The binder covers a surface of the coenzyme Q-binding protein COQ10 START domain-containing protein from a Pseudomonadota bacterium. This surface consists mostly of strands and loops, with aromatic side chains set among acidic and basic ones.

Target sequence: MQRLWVVLAALAFTATASEVKQASIQFVGKSYHYRFNLEIHAPVEAVRKVVTDYDNLDRINDDIVQSDVLERYDERRLRRRMWLKHCVFVFCFDLYFVEDVEHFDDGTITTTVVPELSNFRRGYSNWRIESISATTTRITVEAEQEPAFWIPPVIGPFIFKRAFLKEVRESGINIEREANRATPE

Starting design, a three-helix minibinder of 67 residues: HVTLDTIRRAKAFKKDAMKKFAERELAKHGPTEETFAYIESRAKRKDPEFGEIFAEMKEQLKEQLAQ

The two are predicted to dock like this:
């Protein structure tokens, strides 16, 4: 009786937390290149469902003001919109872009910026969402983007780096929460 | 340099994003005062400009949905 109470109490306080395995961003000329690797304690199909719910990505990242699907071309190709802000104190950059998204048979997802509808001259990302085990998923993202707005030297890269690191950590936590959430009714 | 066209395009982008979000929520939850309050609260929480855009379009949306 007493031993069962101790075991149950210990299990009741166990928390699952996502891990940032790698995150980096480099500024090269007018572009930046970033990569991150997350481990999410949830099954791969649950994680995939959360990160491909393009109309509702604001629930995984507070910097996302709005995310939505503009048009679905077929089962694998769509056009989406994203508006987010990178801020440190009172200094903010608005990032707004439209992207063409492709889903591949191997589970890879690519995005390509549509510069005419964006404040970016170009951008590309590659997403891989892979099962490590029945209960753990790896997300690997690699991207390069060229803003169409001026990034002041020193302070601009600092704002972007801080926003990037916060965004990756926050997204990992929130993806895990949403992927493990019971279906609400 | 920031041009007038750059400002106009950014505003058009943000207005369309708000309109689509508001119409989706209103279709899902109905055009009740609670739904309008939710949209406004959520927009302001995310960005003050997003909230201002909704405030500007709110009455027009109410009129459109009354028909």
């Amino acid at each position: 009786m007493q031993r069962l109470w101790v075991v149950l109490a210990a299990l009741a306080f166990t928390a699952t937390a996502s891990e940032v395995k790698q995150a980096s961003i480099q500024f090269v000329g007018k572009s930046y290149h970033y990569r991150f690797n997350l481990e999410i304690h949830a099954p791969v199909e649950a994680v995939r469902k959360v990160v491909t719910d393009y109309d509702n990505l604001d629930r995984i990242n507070d910097d996302i003001v709005q995310s939505d699907v503009l048009e679905r071309y077929d089962e694998r190709r769509l056009r989406r919109r994203m508006w987010l802000k990178h801020c440190v104190f009172v200094f903010c950059f608005d990032l707004y872009f439209v992207e063409d998204v492709e889903h591949f048979d191997d589970g890879t997802i690519t995005t390509t910026v549509v510069p005419e509808l964006s404040n970016f001259r170009r951008g590309y990302s590659n997403w891989r969402i892979e099962s490590i085990s029945a209960t753990t998923t790896r997300i690997t993202v690699e991207a390069e983007q060229e803003p169409a707005f001026w990034i002041p030297p020193v302070i601009g890269p600092f704002i972007f780096k801080r926003a990037f690191l916060k965004e990756v950590r926050e997204s990992g936590i929130n993806i895990e929460r949403e992927a493990n959430r019971a279906t609400p009714e | 340099h920031v041009t007038l066209d750059t400002i106009r395009r950014a505003k058009a982008f943000k207005k369309d994003a708000m309109k689509k979000f508001a119409e989706r929520e209103l279709a899902k939850h109905g055009p009740t005062e609670e739904t309008f309050a939710y949209i406004e609260s959520r927009a302001k929480r995310k960005d003050p400009e997003f909230g201002e855009i909704f405030a500007e379009m709110k009455e027009q949306l109410k009129e459109q949905l009354a028909q």

All structures and effects on binding described here are computed, and none is measured.

## Candidate 1: Phe21Gln

Phe21, in binder helix 1, rests against target Gln66. When Phe21Gln is applied, binding is predicted to weaken sharply from that of the starting design. No reliable complex emerges, which suggests that a flexible amide cannot replace the ring's packing surface.

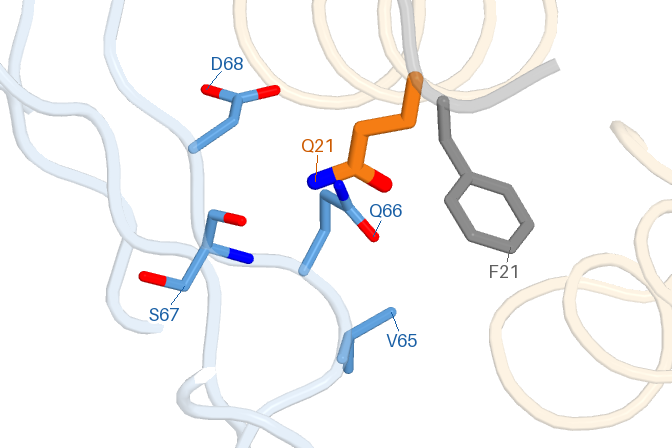
Phe21Gln is overlaid on the earlier pose near target Gln66 and Asp68, with the old side chain gray, the new one orange and target residues blue. In every panel, a dashed line is a polar contact in that particular model; the description keeps to bonds found in a majority of the models.

## Candidate 2: Leu65Ala

Binder Leu65, in helix 3, has no lasting target contact. The prediction for Leu65Ala is enhanced binding, and it becomes the running best. Alanine makes no steady contact either. Binder Asp47 no longer sits close to the like-charged target Asp94, so any relief of repulsion would be indirect.

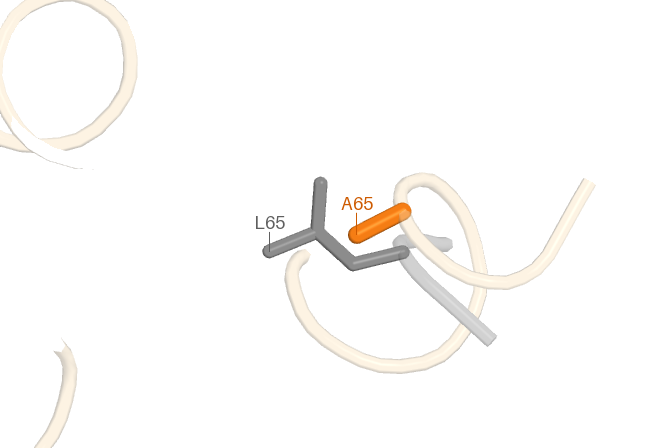
Leu65Ala is shown with no target residue close enough to draw.

## Candidate 3: Lys20Asp

Binder Lys20, in helix 1, hydrogen-bonds to the backbone of target Val69 and Leu70. Computed binding for Lys20Asp shows a gain over the running best, and the substitution is kept. Asp20 lies against target Arg81 and forms a salt bridge with it, replacing the one from binder Asp16. Binder Arg24 also switches from target Asp55 to Asp68. An acid probably complements Arg81 better than another positive charge does.

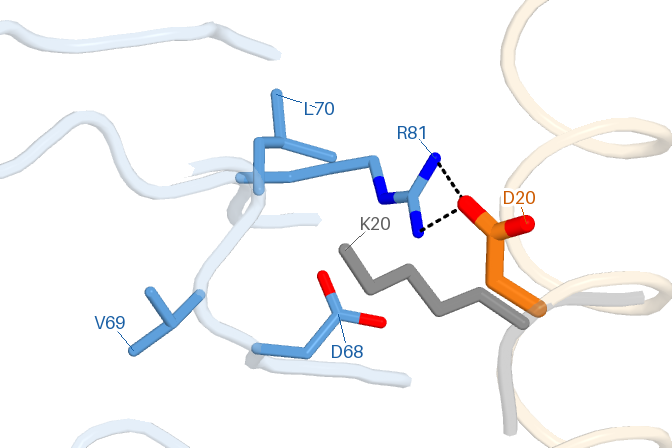
Lys20Asp is shown with target Asp68, Val69, Leu70 and Arg81.

## Candidate 4: Ala10Lys and Ser41Asp

Binder Ala10, in helix 1, touches target Tyr96, while Ser41, in helix 2, has no steady partner. The pair is flagged for a predicted affinity loss and is dropped. Lys10 keeps the Tyr96 contact and pairs with target Asp94, and Asp41 stays unengaged. Binder Asp47 again approaches Asp94, and binder Phe13 loses target Met82. These shifts may outweigh the new salt bridge, but neither substitution is isolated.

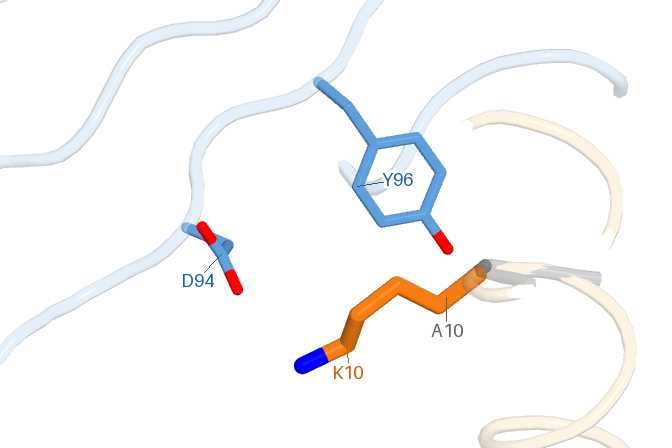
Ala10Lys is shown with target Asp94 and Tyr96.

## Candidate 5: Phe21Ile and Arg42Lys

Binder Phe21 meets target Gln66. Arg42, in binder helix 2, forms a salt bridge with target Asp58 and hydrogen-bonds to Gln66 and the Val65 backbone. Carrying both substitutions, the binder is predicted to be greatly impaired relative to the running best. Ile21 still reaches Gln66, but Lys42 holds none of the arginine's contacts, which may explain part of the loss.

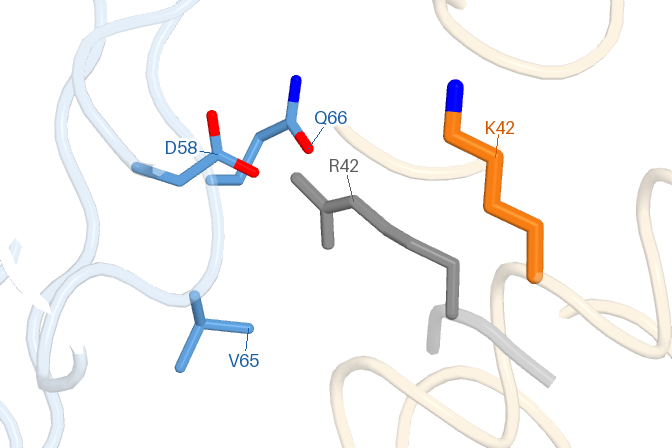
Arg42Lys is shown with target Asp58, Val65 and Gln66.

## Candidate 6: Arg42Lys

Here only binder Arg42, the partner of target Asp58, Val65 and Gln66, changes. With Arg42Lys applied, binding is expected to weaken. Lys42 again finds no steady partner, although binder Lys46 picks up Asp58. Arginine's broad guanidinium group can probably span neighboring acceptors in a way that lysine's amine cannot. The larger loss in candidate 5 suggests that Phe21Ile adds a cost.

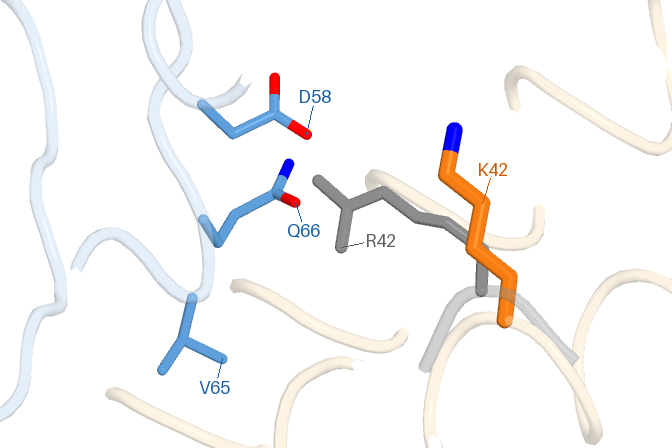
Arg42Lys appears beside target Asp58, Val65 and Gln66.

## Candidate 7: Ala27Lys

Binder Ala27, in helix 1, makes no persistent target contact. The predicted call for Ala27Lys is essentially unchanged binding, and the running best stands. Lys27 is likewise unengaged, which probably explains the result. Elsewhere, binder Lys46 gains a hydrogen bond to the target Asp58 backbone, while binder Arg24 loses target Asp68.

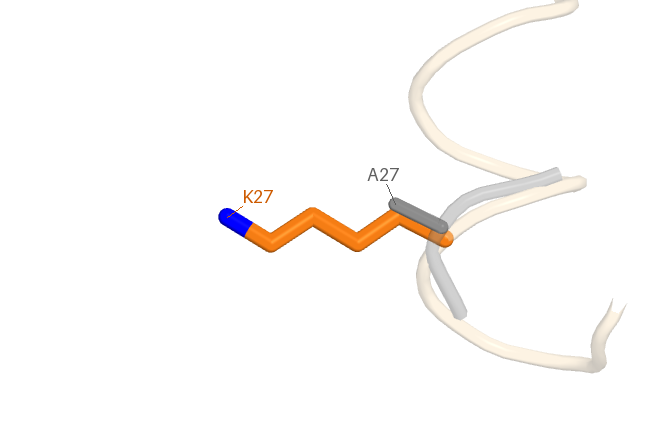
Ala27Lys is shown with no target residue within drawing range.

## Candidate 8: Phe13Ala

Binder Phe13, in helix 1, nestles among target Arg81, Met82, Tyr96 and Phe97. Modelled binding for Phe13Ala shows a large loss relative to the running best. The binder cannot be placed with confidence, presumably because a methyl group leaves this broad patch uncovered.

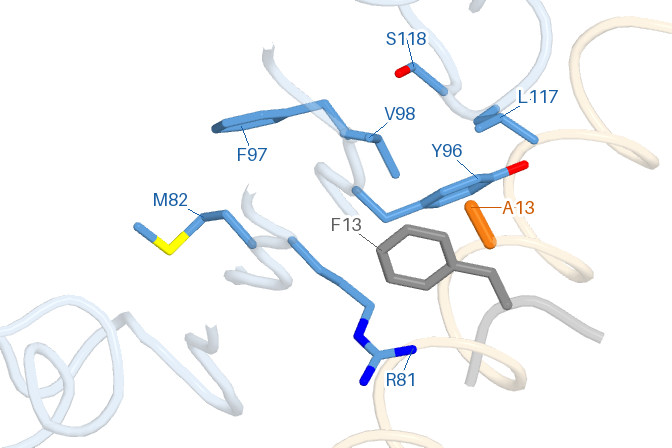
Phe13Ala is overlaid on the earlier pose near target Arg81, Met82, Tyr96 and Phe97.

## Candidate 9: Phe13Arg

Arginine now replaces the same binder ring beside target Arg81 and Tyr96. Phe13Arg is flagged for a large predicted affinity loss. No dependable bound arrangement is found. Bulk alone appears insufficient, and a positive charge near Arg81 may be repelled.

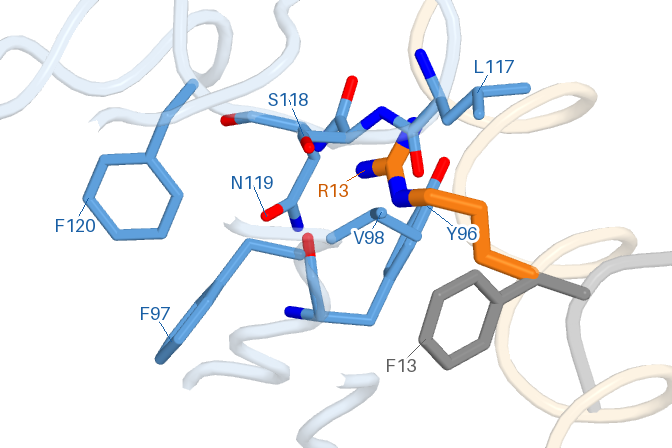
Phe13Arg is overlaid on the earlier pose near target Tyr96, Phe97, Val98 and Leu117.

## Candidate 10: Asp20Thr

Binder Asp20 forms a salt bridge with target Arg81. Carrying Asp20Thr, the binder has poorer predicted binding than the running best. Thr20 offers Arg81 only a hydrogen bond, and binder Asp16 and Arg24 return to their earlier target partners, Arg81 and Asp55. As in candidate 3, negative charge at position 20 seems to be favored.

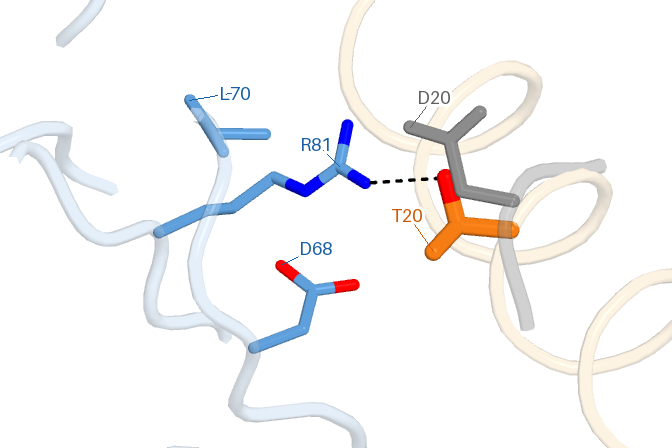
Asp20Thr is shown with target Asp68, Leu70 and Arg81.

## Candidate 11: Ala10Met and Lys46Phe

Binder Ala10 touches target Tyr96. Lys46, in binder helix 2, lies along target Val65 and hydrogen-bonds to the Ile64 backbone. When both substitutions are applied, binding is predicted to weaken greatly. The model yields no credible complex. A phenyl ring cannot donate lysine's hydrogen bond, but methionine may also contribute to the loss.

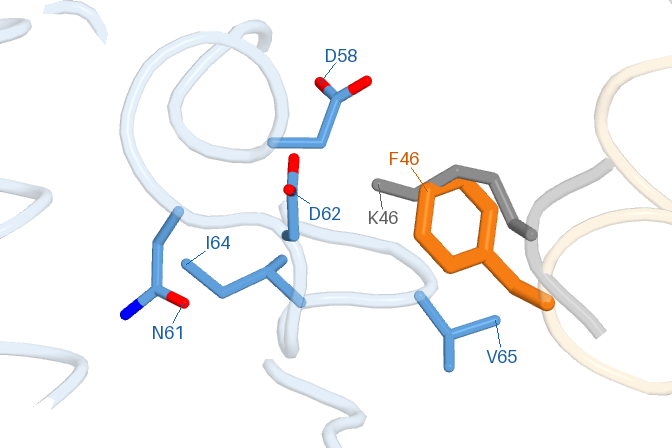
Lys46Phe is shown with target Asp58, Asp62, Ile64 and Val65.

## Candidate 12: Asp47Gln and Glu49Ile

Asp47, in a binder loop, touches target Val65 and Trp83 and forms a salt bridge with Lys85. Glu49, in binder helix 3, sits near the like-charged target Asp94. The prediction for the pair is greatly reduced binding. Placement on the target becomes uncertain. Losing the Lys85 bridge may outweigh any relief of repulsion, though the effects cannot be separated.

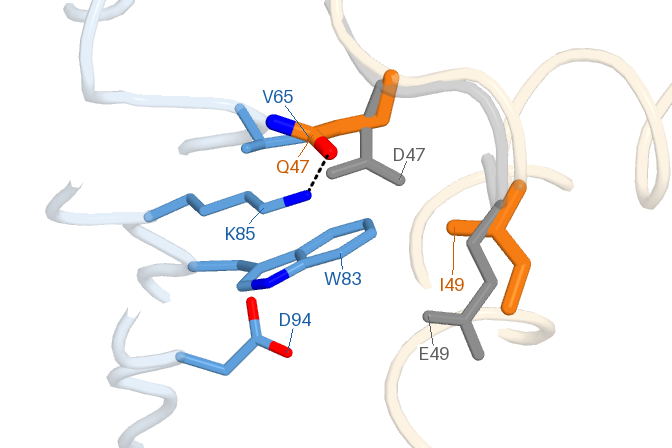
Asp47Gln and Glu49Ile are shown with target Val65, Trp83, Lys85 and Asp94.

## Candidate 13: Phe21Ala

This substitution removes the binder ring that covers target Gln66. Computed binding for Phe21Ala falls far below that of the running best. Ala21 only grazes Gln66, and binder Arg42 loses its hydrogen bond to that residue. The ring may both supply packing and hold Gln66 in position.

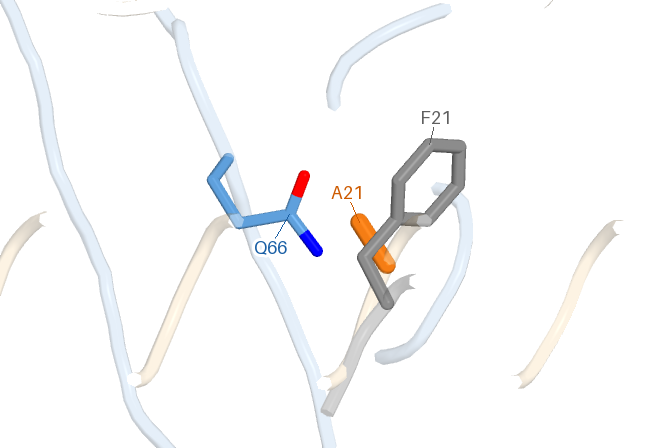
Phe21Ala is shown with target Gln66.

## Candidate 14: Phe21Tyr and Phe50Leu

Binder Phe21 contacts target Gln66, and Phe50, in binder helix 3, contacts target Val65, Gln66 and Trp83. The pair is flagged for a steep predicted drop in affinity. Tyr21 hardly reaches Gln66, Leu50 retains only Trp83, and binder Arg42 loses its bond to Gln66. Looser packing around Gln66 is a plausible cause, with either substitution potentially responsible.

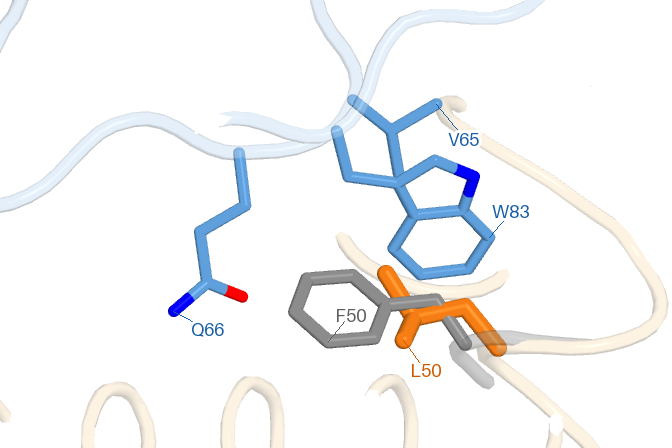
Phe50Leu is shown with target Val65, Gln66 and Trp83.

## Candidate 15: Asp20Pro and Asp47Ile

Binder Asp20 and Asp47 pair with target Arg81 and Lys85, respectively. Carrying both substitutions, the binder is expected to bind far less well than the running best. No trustworthy pose results. Both charges are gone and proline may distort helix 1, so several causes are possible.

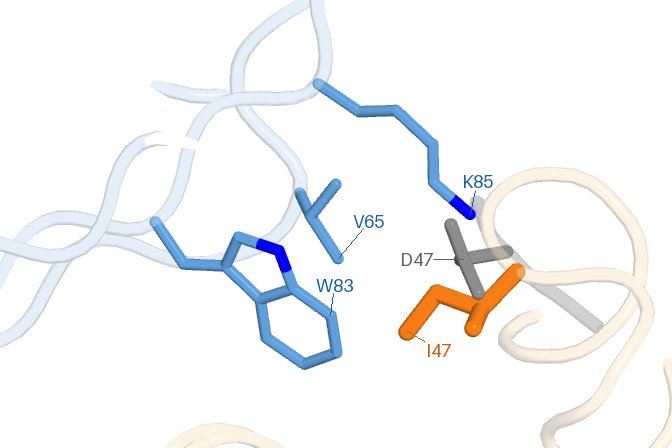
Asp47Ile is shown with target Val65, Trp83 and Lys85.

## Candidate 16: Ala17Ser and Phe50Met

Binder Ala17, in helix 1, abuts target Arg81, while binder Phe50 covers target Val65, Gln66 and Trp83. When both are substituted, modelled binding weakens sharply. The bound position is unresolved. Candidate 14 also loses the Phe50 ring, which hints at its value, but neither candidate changes it alone.

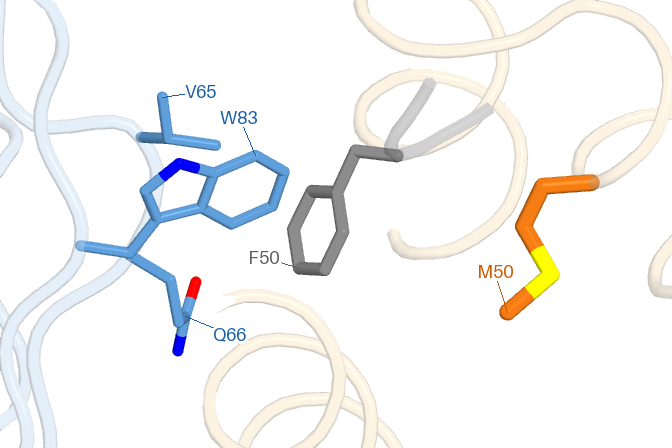
Phe50Met is overlaid on the earlier pose near target Val65, Gln66 and Trp83.

## Candidate 17: Arg9Glu and Ala10Lys

In binder helix 1, Arg9 just brushes target Tyr96 and Ala10 rests against it. The predicted call for the pair is enhanced binding, and it becomes the running best. Glu9 has no steady contact, and Lys10 lies against Tyr96. Binder Thr3 now reaches target Pro115, Arg121 and Ala148, although binder Phe13 loses target Met82 and Phe97, and binder Lys14 loses its bridge to target Asp94.

The added N-terminal packing may account for the gain. Ala10Lys also occurs in the unfavorable candidate 4, so the accompanying substitution seems to matter, and neither change here earns sole credit.

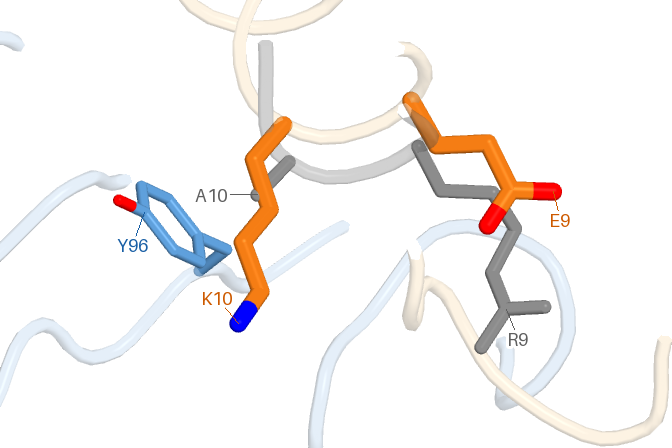
Arg9Glu and Ala10Lys are shown with target Tyr96.

## Candidate 18: Phe13Leu and Asp20Gln

Binder Phe13 now touches target Arg81, Trp83 and Tyr96, and binder Asp20 pairs with Arg81. Predicted binding for this variant shows a large loss against the running best. No convincing complex forms in the model. Removing the ring or the charge could each contribute, in line with the earlier single substitutions.

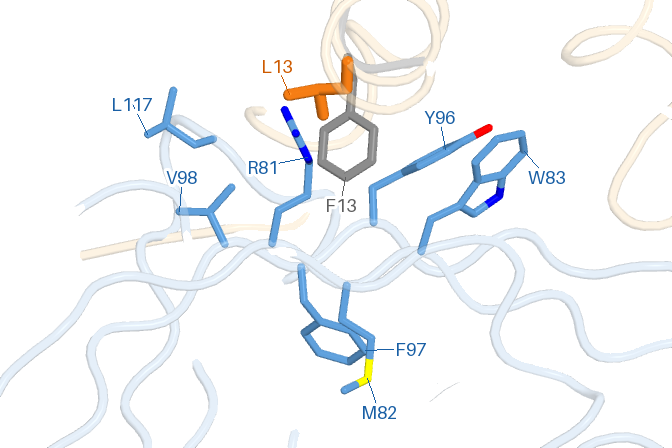
Phe13Leu is overlaid on the earlier pose near target Arg81, Trp83 and Tyr96.

## The resulting design

Candidate 17 is the overall best. It carries Arg9Glu, Ala10Lys, Lys20Asp and Leu65Ala, and is predicted to bind far better than the starting design, with a confidently modelled interface.

Final sequence: HVTLDTIREKKAFKKDAMKDFAERELAKHGPTEETFAYIESRAKRKDPEFGEIFAEMKEQLKEQAAQ

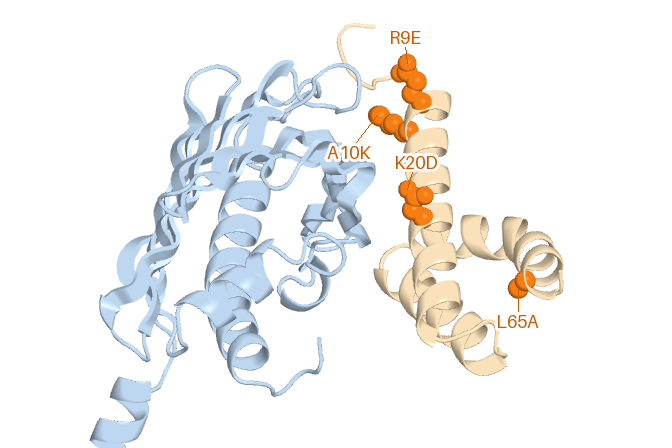
The final complex shows the target in pale blue and the binder in pale orange, with side chains that differ from the start as orange spheres.

The predictions favor phenylalanine at binder position 13, against target Arg81, Trp83 and Tyr96, and at position 21, against target Gln66. Around these rings they favor aspartate at binder position 20, facing target Arg81, and arginine at position 42, linking target Asp58, Val65 and Gln66.

Evidence from paired substitutions alone supports keeping binder Phe50 over target Val65, Gln66 and Trp83, binder Asp47 beside target Lys85, and binder Lys46 at the target Ile64 backbone. Glu9 with Lys10, and Ala65, are also favored in the binder, possibly through indirect effects.

The predictions disfavor shrinking the interface rings or replacing them with polar side chains, neutralizing the acids that face the target's basic residues, and treating lysine as equivalent to arginine at binder position 42.